# Side-chain swaps in a minibinder against sulfide dehydrogenase

Target, sulfide dehydrogenase from Gammaproteobacteria (possibly a single domain): MRMIFTLAACAGLMSGPILADELFNQGKDVFQQLAQPSCSICHTLNDAGSSGEIGPKLDDLKPTAEQVANAVTGGVGIMPAFEETLSAEQIKAVAHYVSTASRQ

Starting binder, 72 residues: SEEERLARKRRQIPIIGRTMQRTIRRHGLSPEEFKAFLREFARKLRKQARKEPELAADFREVAREADRLAAQ

Predicted complex (target, then binder):
């Protein structure tokens, strides 16, 4: 039986550190650019280089990922809701980013 | 570049005004509560204008609109 090797070239398919950083990087992109309005205009988050004070300073607030996801989804006070303009994956990504980056 | 960064921010500042009004209206606030939120929003925009002088006119324009709506 002549083979076509199923080459197990699978060794290069997964780079664990790259996958772990992808959600964080996606969340940072949402925070800085994809959300409309940009989170950076209203919030201070040192990792993002933002200095907005219309909303709370996120480095001081240190919200959990769940708190961020809820606020981004439905809005709170003067913060707008984003559920109609961000996907569930984008909301998860920014929630992970903010909760992680605010605790650095 | 700094010019590109400022241009991007300028395009987004009017969006803040529109999305804020939409969000406040969704809360089903009384007229008095709605006006109070608009006044607080305008105050925060003017504070931000003092922090970012190159964008101050843009922030103040949104603040003036919020005040105008609060006066109706």
């Amino acid at each position: 039986m002549r083979m076509i090797f199923t080459l197990a070239a699978c060794a290069g398919l997964m780079s664990g550190p790259i996958l772990a950083d992808e959600l964080f990087n996606q969340g940072k992109d949402v925070f800085q650019q994809l959300a409309q309005p940009s989170c950076s205009i209203c919030h201070t988050l040192n990792d993002a280089g933002s200095s907005g004070e219309i909303g709370p300073k996120l480095d001081d607030l240190k919200p959990t990922a769940e708190q961020v996801a809820n606020a981004v989804t439905g809005g709170v006070g003067i913060m707008p809701a984003f559920e109609e303009t961000l996907s569930a994956e984008q909301i998860k990504a920014v929630a992970h980013y903010v909760s992680t980056a605010s605790r650095q | 570049s700094e010019e590109e960064r400022l241009a991007r921010k300028r395009r987004q500042i009017p969006i803040i005004g529109r999305t804020m009004q939409r969000t406040i209206r969704r809360h089903g606030l009384s007229p008095e509560e709605f006006k109070a939120f608009l006044r607080e929003f305008a105050r925060k925009l003017r504070k931000q204008a003092r922090k970012e002088p190159e964008l101050a006119a843009d922030f103040r324009e949104v603040a003036r609109e919020a005040d105008r709506l609060a006066a109706q």

The site consists mostly of target loops. Binder helix 1 lies across target P37, I41, I78 and P80, helix 2 meets I78 and the loop from S51 to I54, and helix 3 reaches I41, which sits in a target helix.

All structures and effects described here are computed, and none rests on a binding measurement. Each round makes one or more swaps in the parent, the best design up to that point. Swapped residues always belong to the binder.

## Round 1: T19V

T19, on helix 1, rests against target P37 and P80. The predicted effect of valine is positive, and the variant becomes the parent. V19 touches the same prolines, whose nonpolar rings probably suit a methyl group better than a hydroxyl. Elsewhere, binder K9 reaches target I41, while binder K44 loses its hydrogen bond to the target I54 backbone.

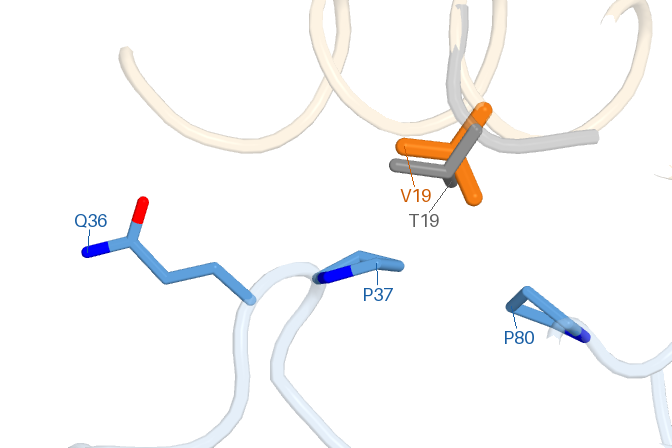
T19V beside target Q36, P37 and P80, with the old side chain in gray, the new one in orange and target residues in blue. Throughout, dashed lines are the polar contacts of just the one model drawn; some don't hold up in repeat predictions, and the text doesn't count them.

## Round 2: Q48Y

Q48, on helix 2, contacts target G52 and hydrogen-bonds to the backbone of E53. Tyrosine has a strongly negative predicted effect, so the parent stays. No reliable binding pose emerges. A rigid ring may be unable to reproduce the backbone bond made by glutamine's flexible amide.

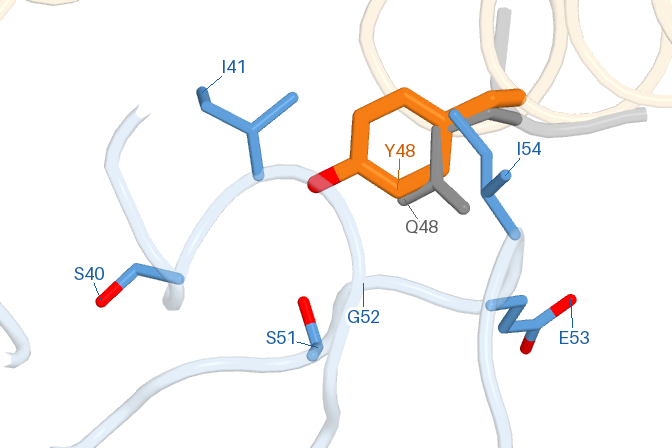
Q48Y and the target loop from S51 to I54.

## Round 3: I16F

Phenylalanine replaces I16, which sits against target P37 and I41 from helix 1. The predicted effect is negative, and the swap is dropped. The binder's placement is uncertain, so the new contacts are unknown, but an aromatic ring may be too bulky here.

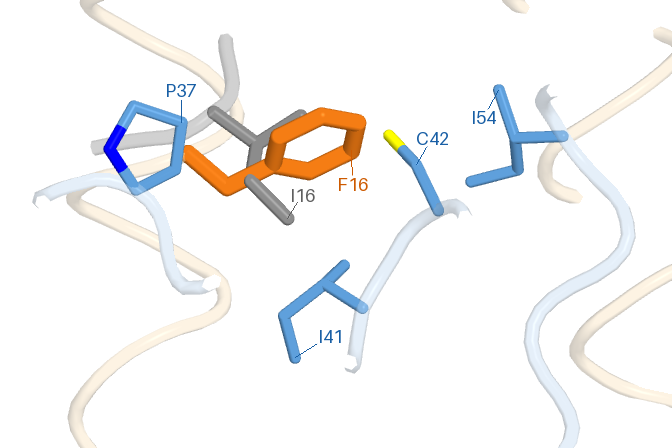
I16F with target P37, I41, C42 and I54.

## Round 4: H27R

H27, near the end of helix 1, hydrogen-bonds to the backbone of target G77. With arginine the predicted effect is positive, and the swap is kept. R27 holds that bond, adds one to the target M79 backbone and lies along V76 and G77, while binder I24 meets target I78. The longer side chain plausibly reaches more of this loop.

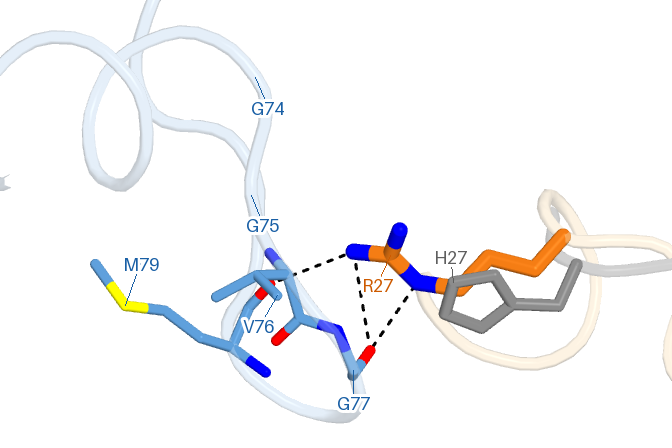
H27R next to target V76, G77 and M79.

## Round 5: I16L

I16, still against target P37 and I41, now becomes its isomer leucine. The predicted effect is positive, giving a new parent. L16 keeps target P37 and trades I41 for C42, and binder I15 gains contact with target Q36 and P37. Branching farther from the backbone seems to improve the fit without the bulk of phenylalanine.

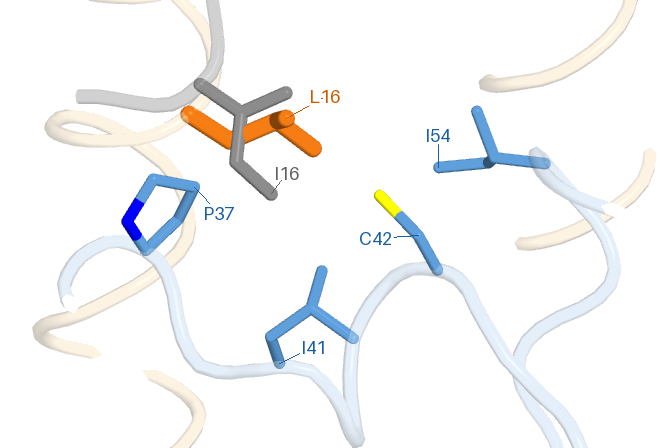
I16L among target P37, I41, C42 and I54.

## Round 6: R8F

R8, early in helix 1, only grazes target Q33. Phenylalanine brings a positive predicted effect and is carried forward. The ring settles against target Q33 and S38, probably covering surface that the mobile, charged arginine leaves exposed.

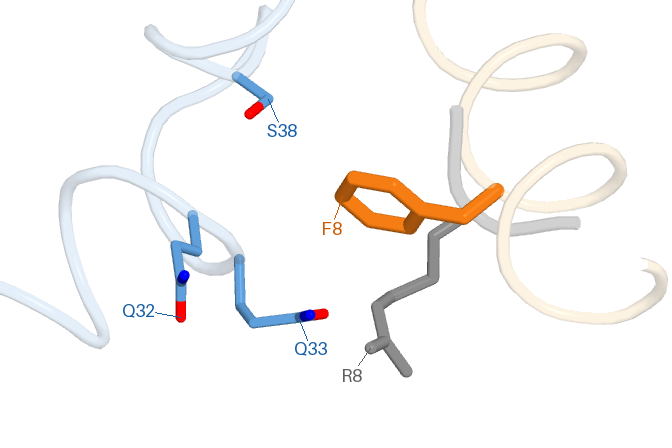
R8F near target Q32, Q33 and S38.

## Round 7: K44Y

K44, on helix 2, touches target I54 and I78. For tyrosine the predicted effect is sharply negative, and lysine stays. The complex cannot be modelled with confidence. One possibility is that lysine's slender chain fits by the isoleucines while leaving its charge in water, which a broad ring cannot imitate.

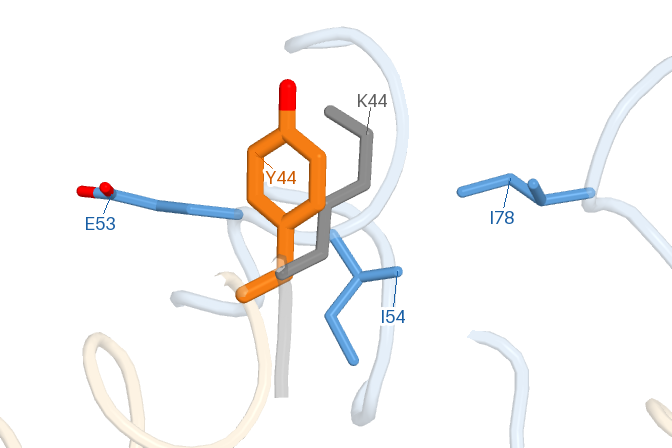
K44Y with target E53, I54 and I78.

## Round 8: V19A + M20T

On helix 1, V19 contacts target P37 and P80, and M20 contacts target I78. Together the swaps have a positive predicted effect, and both enter the parent.

A19 retains only P80, while T20 stays against I78 and hydrogen-bonds to its backbone. Binder T23 gains a bond to the target A81 backbone, and binder F41 and F59 reach target I78 and I54, respectively. Binder R27 loses its bond to target M79, and binder F37 leaves I78. Smaller side chains may let the helix sit closer to the loop, though neither swap can be credited alone.

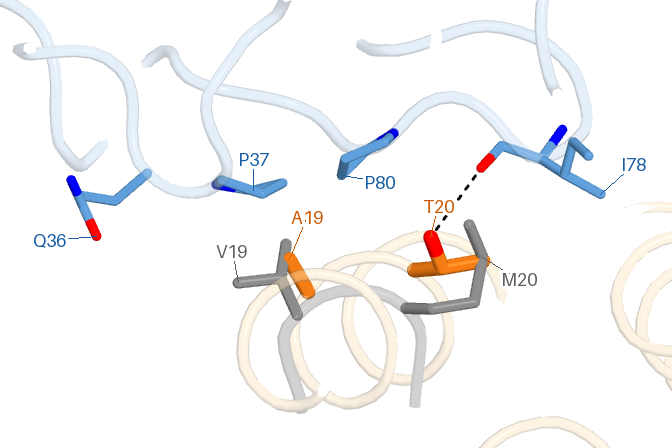
V19A + M20T facing target P37, I78 and P80.

## Round 9: K9R + I24L + E40I

On helix 1, K9 touches target I41 and I24 skims target G77. E40, on helix 2, has only marginal contact with target I78. The combined predicted effect is positive, and all three swaps are kept.

R9 stays on I41 and adds a hydrogen bond to the target S40 backbone, whereas L24 and I40 remain peripheral. Binder I13 meets target I41 and binder F37 returns to I78, but binder F59 leaves target I54. The new bond may help, as may leucine's preference for helices, but their contributions cannot be separated.

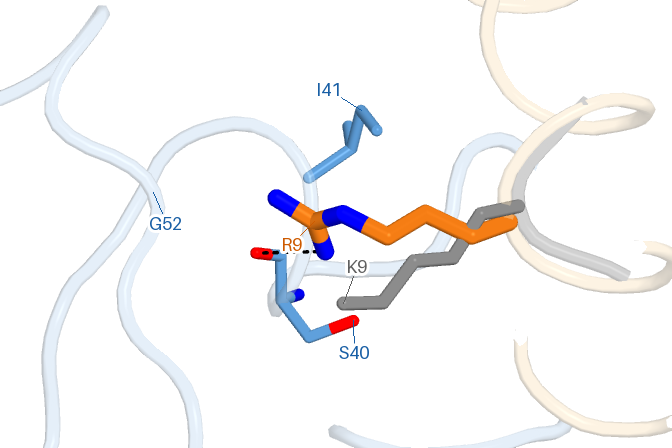
K9R beside target S40, I41 and G52.

## Round 10: L16W

In this parent, L16 nestles among target P37, C42 and P80. The predicted effect of tryptophan is strongly negative, and leucine is retained. W16 additionally touches target I41, I54 and I78, yet the binder loses R9's bond to target S40, I13's contact with I41 and R22's salt bridge to E84. The large ring probably displaces helix 1, consistent with the phenylalanine result.

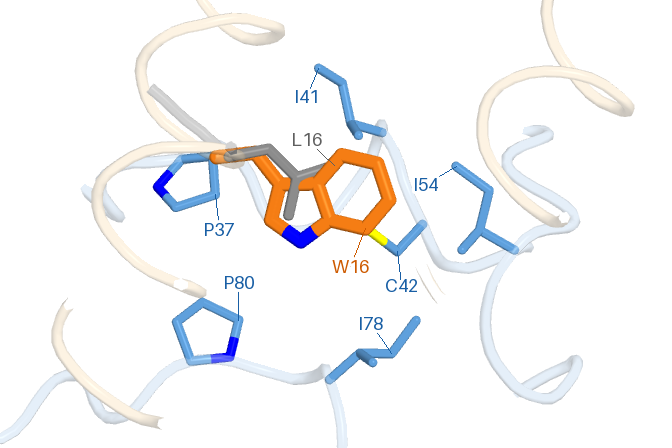
L16W amid target P37, I41, C42, I54, I78 and P80.

## Round 11: I15N + T20K + F59V

On helix 1, I15 lies against target Q36 and P37, and T20 touches target I78 and bonds to its backbone. F59, on helix 3, contacts target I41. A large negative predicted effect leaves the parent unchanged.

N15 keeps P37 and hydrogen-bonds to Q36, K20 shifts to target P80 and the G77 and M79 backbones, and V59 merely brushes target I54. Binder R9 and R27 lose their backbone bonds, and binder I13 leaves I41. The new polar contacts apparently fail to make up for these losses, with no single swap identifiable as the cause.

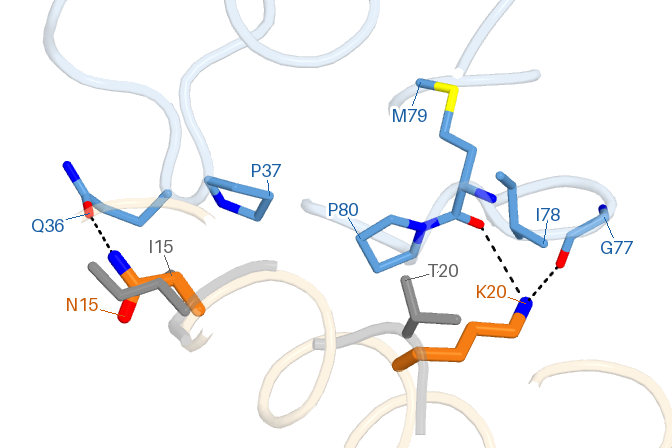
I15N + T20K with target Q36, P37 and the loop from G77 to P80.

## Round 12: I15V

Valine shortens I15, the helix 1 neighbour of target Q36 and P37, by one carbon. The predicted effect is neutral, so the parent keeps isoleucine. V15 holds the same contacts, and binder L16 picks up target I41. The extra carbon appears dispensable.

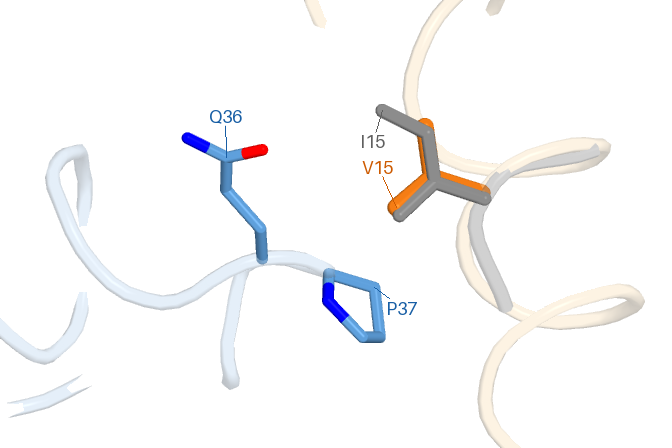
I15V alongside target Q36 and P37.

## Round 13: T20Y + T23V

Both helix 1 threonines combine packing with a hydrogen bond: T20 with target I78 and its backbone, T23 with target P80 and the A81 backbone. The pair's predicted effect is strongly negative, and neither swap is kept.

Y20 and V23 still touch I78 and P80, but the backbone bonds vanish. Binder R22 and R26 lose their salt bridges to target E84, and binder L16 leaves P80. Loss of the threonine hydroxyls, tyrosine's bulk or both could be responsible.

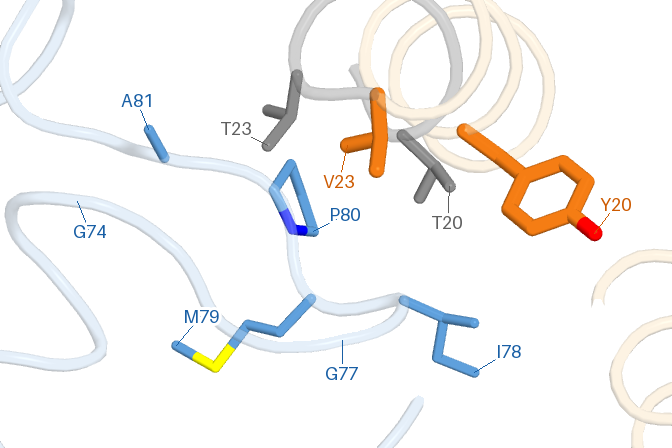
T20Y + T23V along the target loop from G77 to A81.

## Round 14: I15W + F37T + Q48F

I15 contacts target Q36 and P37. On helix 2, F37 covers target G77 and I78, and Q48 touches target I54 and bonds to the E53 backbone. Here the predicted effect is negative, and the parent stands.

W15 keeps its partners, T37 hardly reaches its own, and F48 spreads over target G52, E53 and I54 without the hydrogen bond. Binder F59 gains I54 as K44 loses it, and binder R9 parts from target S40 and I41. The added aromatic surface seems not to offset the losses, although the swaps are not tested separately.

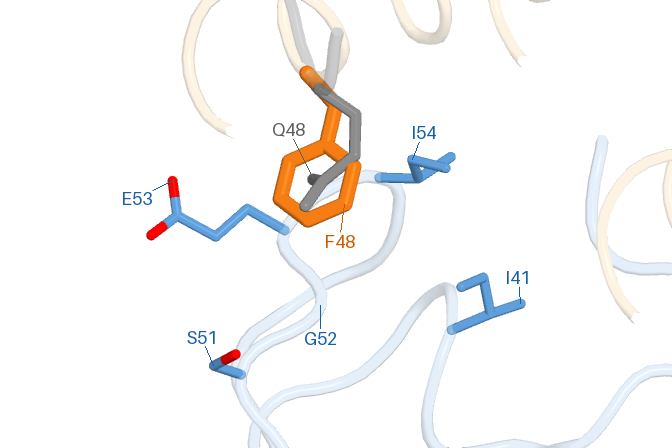
Q48F with target I41 and the loop from S51 to I54.

## Round 15: R27Y

R27 hydrogen-bonds to the target G77 backbone. Tyrosine is roughly neutral in predicted effect, and arginine remains. Y27 lies against target V76 and G77 and bonds to both backbones. Binder R26 gains a salt bridge to target E83, while binder R22 loses its bridge to E84. These changes may cancel, and either long hydrogen-bond donor seems to suit the loop.

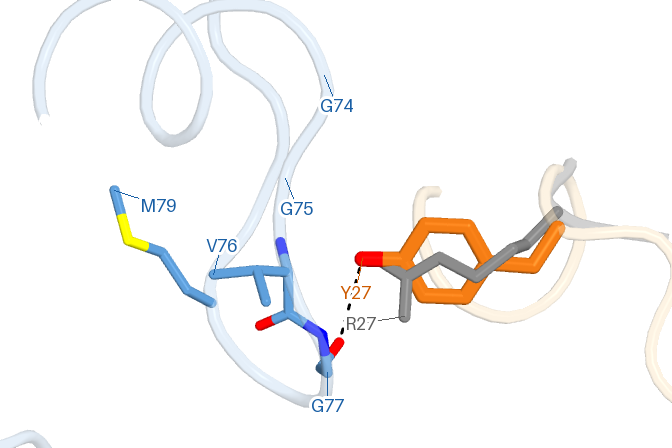
R27Y by target V76, G77 and M79.

## Round 16: L45M

L45, on helix 2, makes only glancing contact with target I54. The predicted effect of methionine is negative, and the swap is discarded. M45 packs more fully against I54, but binder Q48 loses its bond to the target E53 backbone. That bond may be worth more than the added packing.

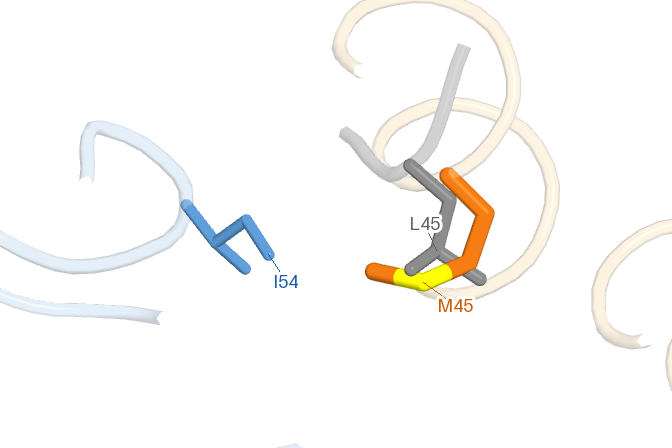
L45M next to target I54.

## Round 17: Q12L

Q12, on helix 1, sits against target S38 and I41 and hydrogen-bonds to the S38 backbone. Leucine produces a large negative predicted effect, so glutamine stays. L12 keeps only I41, binder F8 loses target Q33, and binder R9 loses target S40 and I41. The amide probably anchors this end of the helix and positions its neighbours.

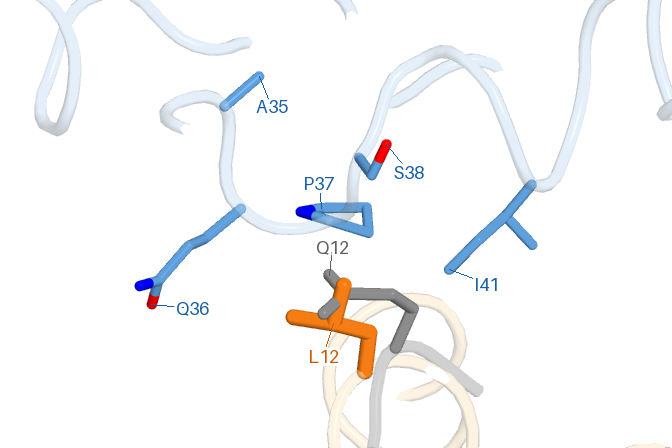
Q12L near target P37, S38 and I41.

## Round 18: R9Y + I15Y + F37I

R9 bonds to the target S40 backbone and touches I41, I15 meets target Q36 and P37, and F37 covers target G77 and I78. The set has a negative predicted effect and is not adopted.

Y9 touches S40 and I41 without the bond, Y15 keeps its partners, and I37 only skims the loop. Binder F59 gains target I54, but binder L16 and R22 lose target P80 and E84, respectively. The missing bond and thinner packing are both plausible causes.

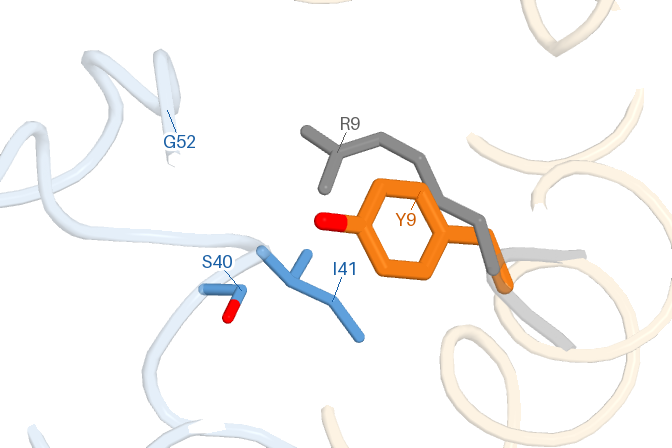
R9Y with target S40, I41 and G52.

## Round 19: F8S + F37I + Q48K

F8 rests on target Q33 and S38, F37 on target G77 and I78, and Q48 on target I54 while bonding to the E53 backbone. The predicted effect is strongly negative, and the parent is retained.

S8 makes no lasting target contact, I37 keeps only I78, and K48 keeps only I54. Binder Q12 gains a bond to target Q36, but binder R9 and I13 leave target I41, and R9 loses its S40 bond. Weakening several parts of the interface at once probably explains the result.

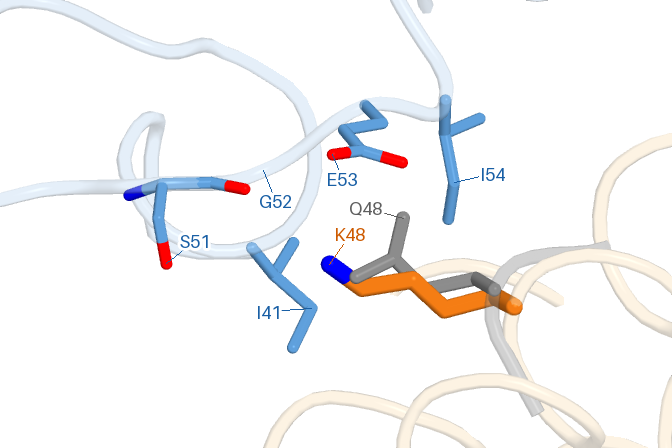
Q48K beside the target loop from S51 to I54.

## Final design: R8F + K9R + I16L + T19A + M20T + I24L + H27R + E40I

The best design overall comes from round 9, and relative to the start its combined predicted effect is strongly positive. Its interface is modelled with confidence.

Final sequence: SEEERLAFRRRQIPILGRATQRTLRRRGLSPEEFKAFLRIFARKLRKQARKEPELAADFREVAREADRLAAQ

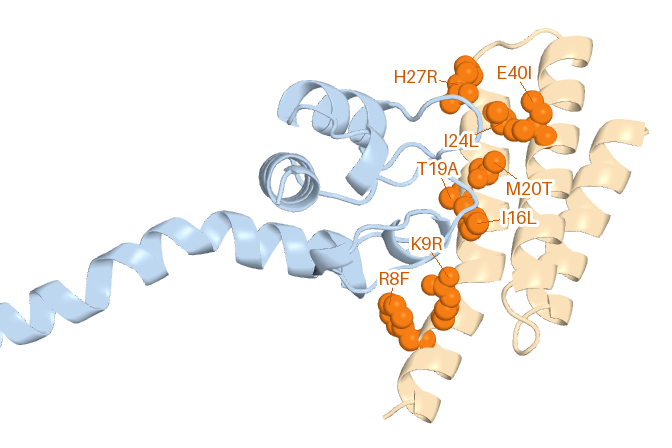
The whole final complex, with the target in pale blue, the binder in pale orange and side chains that differ from the start as orange spheres.

## What this target wants from a binder

The predictions favor a binder that hydrogen-bonds to the target's exposed backbone while covering its prolines and isoleucines. Helix 1 carries most of the interface. Binder R9 and Q12 bond to target S40 and S38, and the small threonines at binder positions 20 and 23 bond to target I78 and A81. Position 27 suits a long donor, arginine or tyrosine, for target G77. On helix 2, Q48 holds the target E53 backbone. Single swaps support the choices at 12, 27 and 48, while the evidence at 9, 20 and 23 comes from combinations.

For packing, the predictions favor phenylalanine at binder position 8, isoleucine or valine at 15, leucine at 16 and a small nonpolar residue at 19. The best design also places binder F37 and F41 on target I78, F59 on target I41 and the flexible K44 on target I54. Salt bridges join binder R22 and R26 to target E84, and binder K51 to target E53.

The predictions disfavor aromatic rings at binder positions 16, 44 and 48, methionine at 45 and leucine at 12. Across the series, extra contact tends not to help when it costs a hydrogen bond to the target's backbone and brings no new one in return.